A binder for the Phasin domain-containing protein from an unclassified Erythrobacter faces a problem of mixed chemistry. The site is a long, mostly helical surface on which hydrophobic side chains lie among polar and charged groups, and a partner must cover the former while leaving the latter paired or hydrated. All structures and binding outcomes described here are computed predictions, not measurements.

Target sequence: MSALPPDDMRRLRQSAFAARHPIDSMIERWQAIAANSANVAKLAGLKDATSLHHPDAFVAALDQASEWQRELAWQGVEDIEALVQSGMAALDVLHARGQDPQVPAIALWRELDAAQRSVMTMLEAL

Starting minibinder, 66 residues: MTPDPPDEELRRQFRRERKRRRIAAGLFVLLLAFLAGDDGDGDGDEAREIIRDVIERILEIAFDDD

A model of the two together, with the target as the first chain:
């Protein structure tokens, strides 16, 4: 059950912080994606939610990435954010209606994990 | 043999993977739209079936290893 005030305040703070620069913004958006993915994993009943796609690895990969890799990472971050926003909103409505969101949360988490892995694989390719 | 340059191969692979994610995101948007339209007033037989079908489709994509 997601609490309205703490989750809303965290999202607002993360969003405001991410608005400064394209690369800094991308790093902070990735941090938010990782945090939201961990929250989705909790709804899905998964215990090892904190083991995926550390923000430090993303920062290191972006620092060494070429211009076209950074452009693709921008596109990937946008896609993952759309998935997070729509997926979590749907899960929240299911939960508010007394339905168990666990099964679609598992699906959302798998897609988020695969998407983050796809971005990292692309950034780390030579 | 004429393999593509490494960066073209990576771009093509990443583009294919993006398509999958965009489909998944669209299905969650569709799910949200039908949930919002089904206000729970008991006249949502069609909406409930669509919601169930969309959830099932999302699961099929998420567990498809291809």
């Amino acid at each position: 059950m997601s609490a309205l005030p703490p989750d809303d305040m965290r999202r607002l703070r993360q969003s405001a912080f991410a608005a400064r620069h394209p690369i800094d913004s991308m790093i902070e958006r990735w941090q938010a994606i990782a945090a939201n993915s961990a929250n989705v994993a909790k709804l899905a009943g998964l215990k090892d939610a904190t083991s995926l796609h550390h923000p430090d690895a993303f920062v290191a990969a972006l620092d060494q990435a070429s211009e076209w890799q950074r452009e693709l990472a921008w596109q990937g971050v946008e896609d993952i954010e759309a998935l997070v926003q729509s997926g979590m909103a749907a899960l929240d409505v299911l939960h508010a209606r007394g339905q168990d969101p666990q099964v679609p949360a598992i699906a959302l988490w798998r897609e988020l994990d695969a998407a983050q892995r796809s971005v990292m694989t692309m950034l780390e390719a030579l | 043999m004429t393999p593509d340059p490494p960066d073209e191969e990576l771009r093509r692979q990443f583009r294919r993977e993006r398509k999958r994610r965009r489909i998944a995101a669209g299905l969650f948007v569709l799910l949200l739209a039908f949930l919002a339209g089904d206000d729970g007033d008991g006249d949502g037989d069609e909406a409930r079936e669509i919601i169930r079908d969309v959830i099932e489709r999302i699961l099929e994509i998420a567990f498809d290893d291809d």

The binder's first helix runs along the site from target W68 to R97, while its second meets the stretch from target V103 to R110. Each candidate is compared with the reference, the best design so far, which is initially the starting sequence.

R18L+A25P ranks far worse. In the reference, binder R18 hydrogen-bonds to target Q75 and forms a salt bridge with D79, while binder A25 rests on target L83. The candidate cannot be placed reliably. Leucine cannot make those polar contacts and proline probably disrupts the first helix, but their effects cannot be separated.

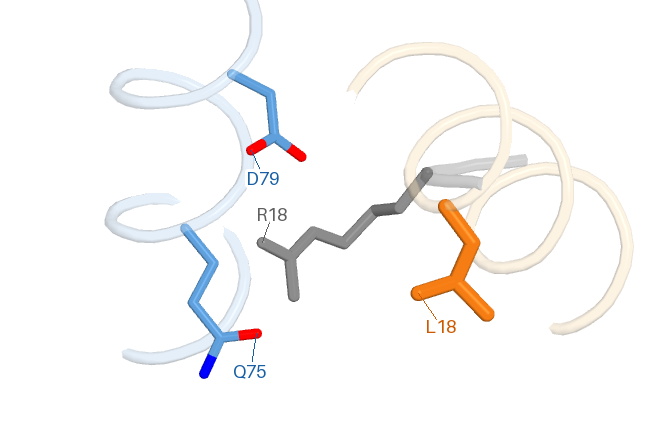
R18L near target Q75 and D79, overlaid on the reference pose, with the old side chain gray, the new one orange and target residues blue. In every panel, a dashed line is a polar contact in that particular model; only those that persist from model to model count as bonds in the text.

R22F+I58R also ranks far worse. Binder R22, on the first helix, only grazes target D79, as binder I58, on the second, does target A107. Such marginal contacts do not explain why no dependable binding arrangement emerges, although exchanging charged and hydrophobic residues might disturb the binder's own fold.

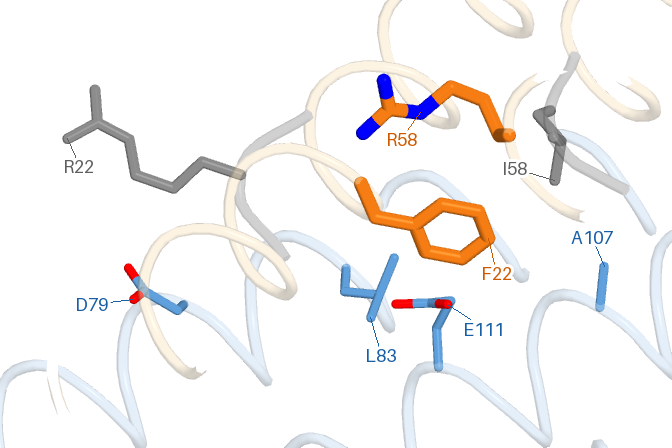
R22F+I58R overlaid on the reference pose, with target D79, L83, A107 and E111.

With A25M+A62G, the ranking is much worse. The reference sets binder A25 against target L83, and binder A62 against target A107, with a backbone hydrogen bond to target R110. The candidate's placement is uncertain. Methionine may crowd a tight space, glycine may loosen the second helix, or both.

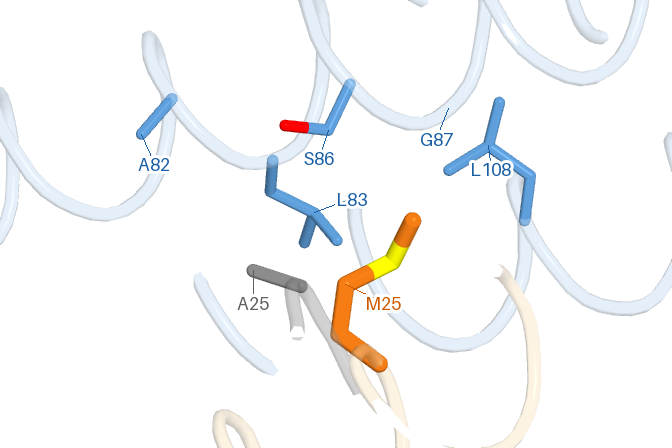
A25M among target A82, L83, S86, G87 and L108.

V29A+G40K leaves the ranking about level and is not retained. Binder position 29 skims target S86 as either valine or alanine. In the binder's loop, G40 brushes target R97, whereas lysine finds no consistent partner. Both positions appear peripheral.

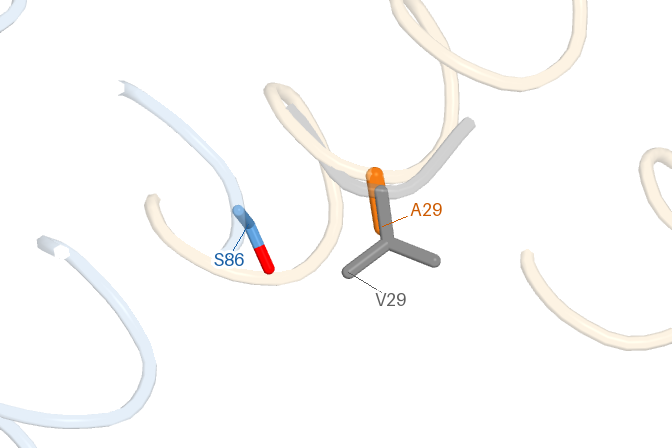
V29A beside target S86.

F63L, on the second helix, ranks about the same, so the reference stands. Phenylalanine lies against target I106 and R110, but leucine keeps no stable contact, and the salt bridge from binder D38 to target R97 also disappears. These contacts seem to contribute little to predicted binding in this design.

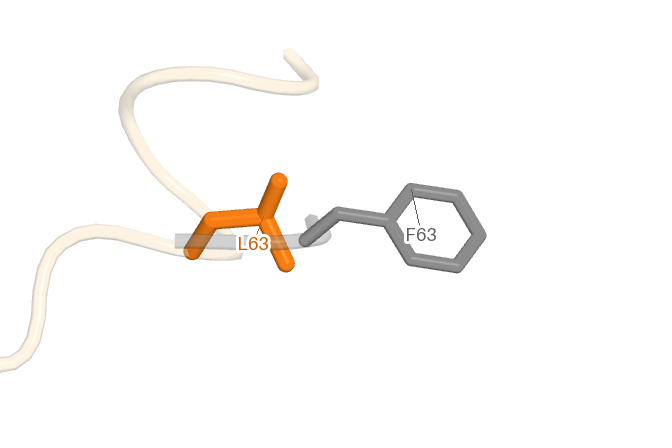
F63L, with the old binder overlaid on the new pose and no target residue close enough to draw.

A24K ranks worse. Lysine preserves alanine's contact with target E111 and adds a salt bridge to it, but the binder shifts. Binder R20 loses its own bridge to E111, and binder F28 leaves target L83 and S86. New contacts, including a bridge from binder R22 to target D79, apparently fail to compensate.

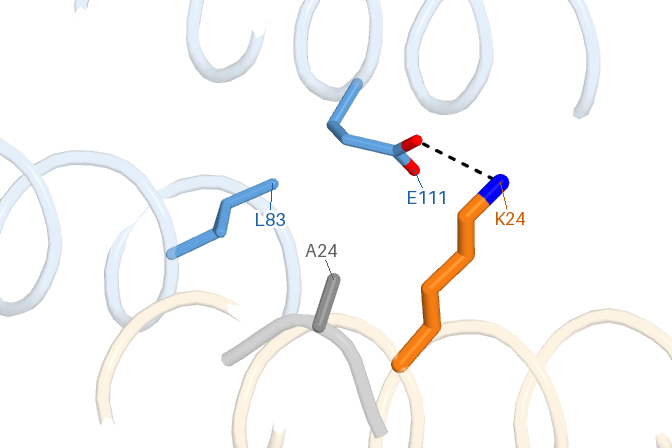
A24K with target L83 and E111.

D7E+E17D ranks better and becomes the reference. Both first-helix residues keep their charge and partners: the longer E7 still lies against target W68, and the shorter D17 still hydrogen-bonds to target S118. Binder L10 and R21 gain contacts with target L126 and D79, respectively, while binder F14 loses target S118. A subtle adjustment of fit is plausible, though neither mutation can be credited alone.

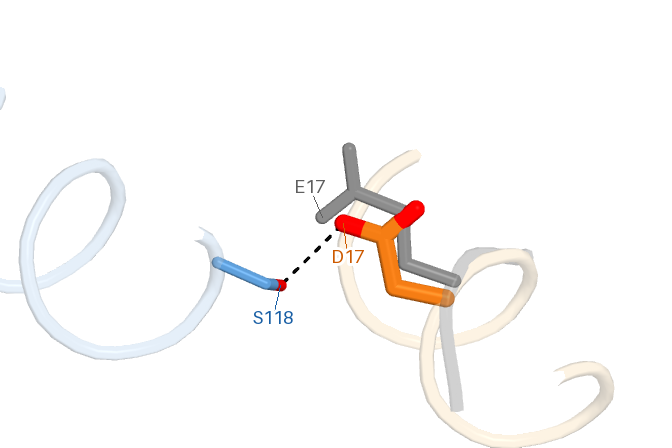
E17D beside target S118.

A25L ranks far worse than this new reference. Alanine touches target L83 and makes a backbone hydrogen bond to target S86, whereas leucine yields no trustworthy complex. This single mutation suggests that the helices approach too closely for a bulky residue, consistent with the earlier methionine candidate.

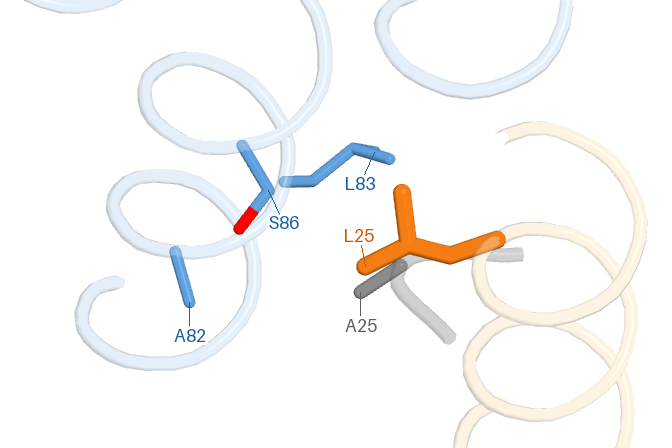
A25L with target A82, L83 and S86.

For E7I+F28G, the result is a far worse ranking. Binder E7 contacts target W68 in the reference, and binder F28 spreads over target L83, S86, G87, A107 and L108. The candidate has no reliable placement. Removing the ring probably leaves that patch uncovered, although isoleucine may share responsibility.

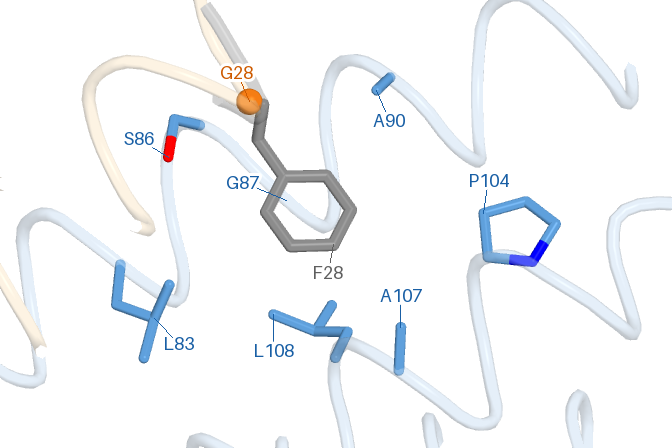
F28G overlaid on the reference pose, with target L83, S86, G87, A90, P104, A107 and L108.

F14G+R18N likewise ranks far worse. It removes both the binder ring that covers target L72, V119 and M122 and the positive charge that pairs with target D79. The resulting complex is too uncertain to assign new contacts, and either loss could contribute.

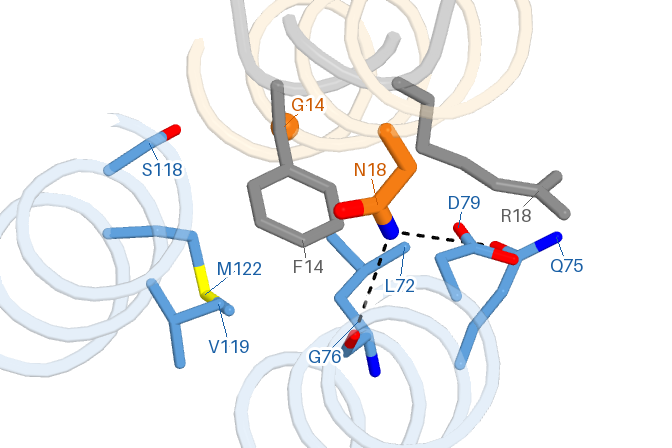
F14G+R18N with target L72, Q75, G76, D79, S118, V119 and M122.

R21T, midway along the first helix, ranks better and is carried forward. Arginine contacts target D79 and A115 and hydrogen-bonds to S118; threonine gives up that bond, keeps the other contacts and adds target L83. Its compact, partly hydrophobic side chain may let the helix seat more snugly. Nearby, binder F14 regains target S118, and binder R18 recovers its hydrogen bond to target Q75.

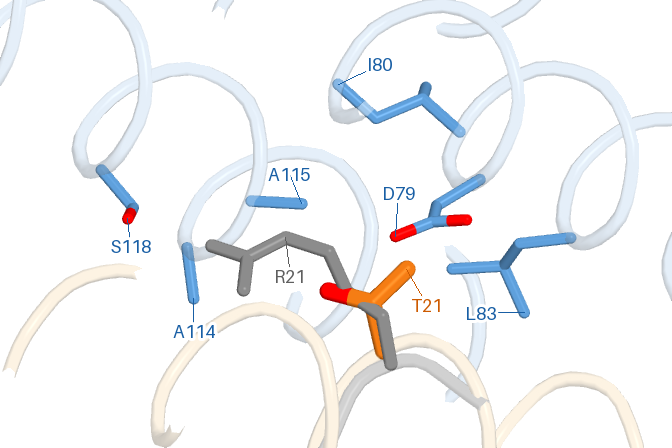
R21T among target D79, I80, L83, A114, A115 and S118.

E7N+F28H makes little difference to the ranking and is set aside. Asparagine maintains the contact with target W68. Histidine retains target S86, G87 and L108 but loses L83 and A90, while binder A25 gains target A82. A smaller, more polar ring thus seems tolerable, at least in this pairing.

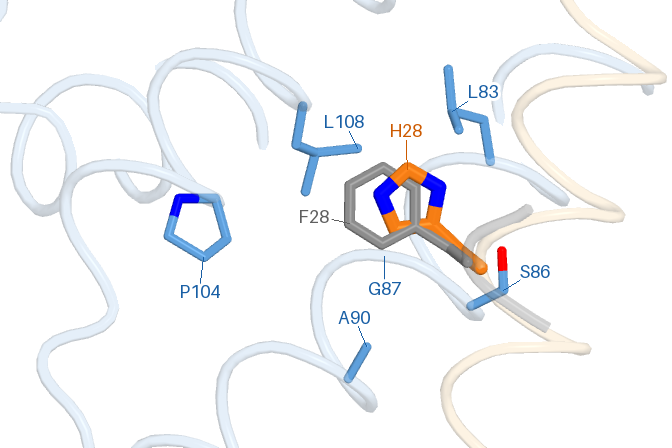
F28H with target L83, S86, G87, A90, P104 and L108.

F14Q ranks far worse. Glutamine still touches target L72 and M122, even hydrogen-bonding to the L72 backbone, but loses phenylalanine's contacts with target S118 and V119. The binder shifts, separating its L10, R11 and T21 from target M122, W68 and A115, respectively. A polar bond appears a poor substitute for an aromatic ring on this hydrophobic patch.

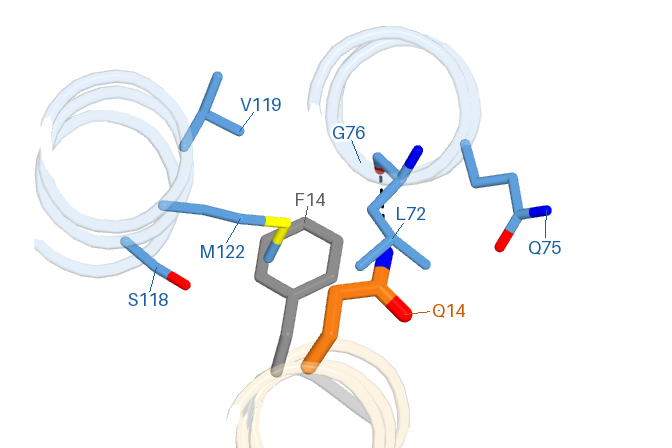
F14Q with target L72, Q75, G76, S118, V119 and M122.

F28W+D39E ranks better, and both mutations enter the reference. Tryptophan keeps all of phenylalanine's partners and extends to target L91 and P104, while binder position 39 only brushes target R97 with either acid. Elsewhere, binder L35 gains target A90 and binder F63 gains target I106, although binder A25 loses its backbone hydrogen bond. The broader ring is the likelier cause, but it is not tested alone.

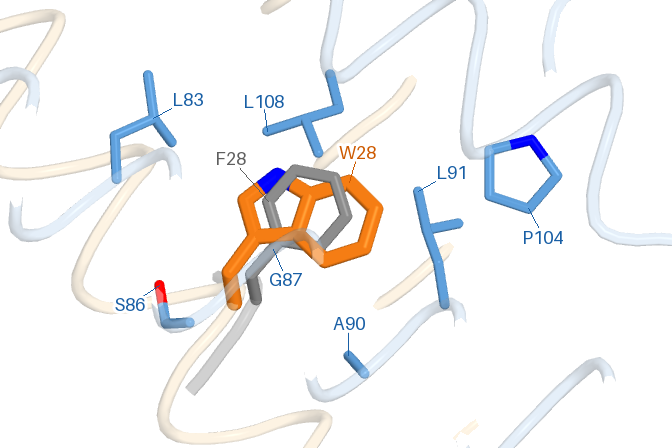
F28W among target L83, S86, G87, A90, L91, P104 and L108.

The ranking is essentially unchanged by L10V, and leucine stays. Either residue, early in the first helix, contacts target W68, M122 and A125, suggesting that a smaller aliphatic group suffices here.

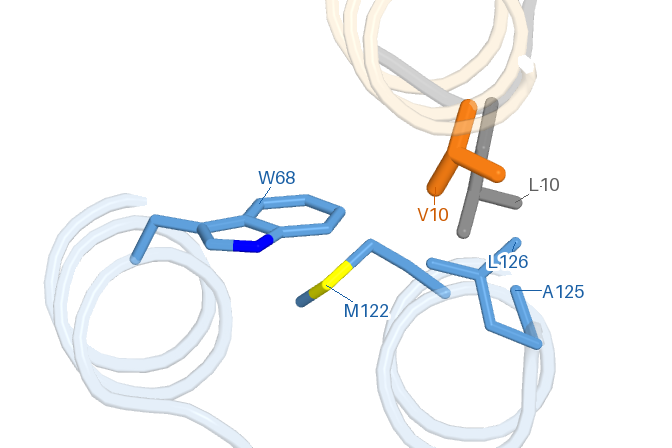
L10V with target W68, M122, A125 and L126.

R18Q ranks on a par with the reference and is not adopted. Glutamine keeps the hydrogen bond to target Q75 but forfeits the salt bridge to D79, and binder T21 loses target L83. Binder R22, one helical turn away, now pairs with D79, which may offset the missing charge.

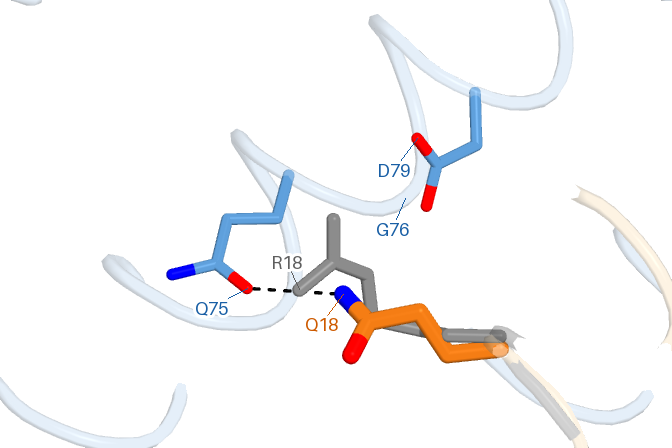
R18Q with target Q75, G76 and D79.

The best design overall carries D7E+E17D+R21T+F28W+D39E. It ranks far better than the starting design, and its interface is predicted with confidence.

Final sequence: MTPDPPEEELRRQFRRDRKRTRIAAGLWVLLLAFLAGDEGDGDGDEAREIIRDVIERILEIAFDDD

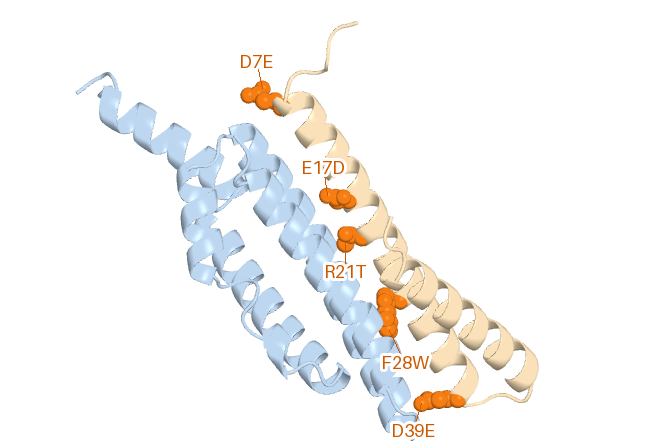
The final complex, with the target pale blue, the binder pale orange and side chains that differ from the start as orange spheres.

Against this target, the predictions favor a long helix with aromatic anchors at binder positions 14 and 28: phenylalanine over target L72, V119 and M122, and a broad ring, tryptophan in the best design, over the patch around target G87. Between them they favor compact residues, with threonine at 21 and alanine at 24 and 25. Aliphatic side chains at binder positions 10, 31, 32 and 35 extend the hydrophobic coverage, although only position 10 is varied.

Around this core, the favored design pairs binder D17 with target S118 and binder R20 with target E111, offers target Q75 a hydrogen bond from position 18, and keeps an arginine near target D79. The predictions argue against glutamine at binder position 14, bulk at 25 and lysine at 24, where a new salt bridge comes with the loss of existing contacts. They also discourage glycine or proline at helical contact positions, though that evidence comes only from paired mutations.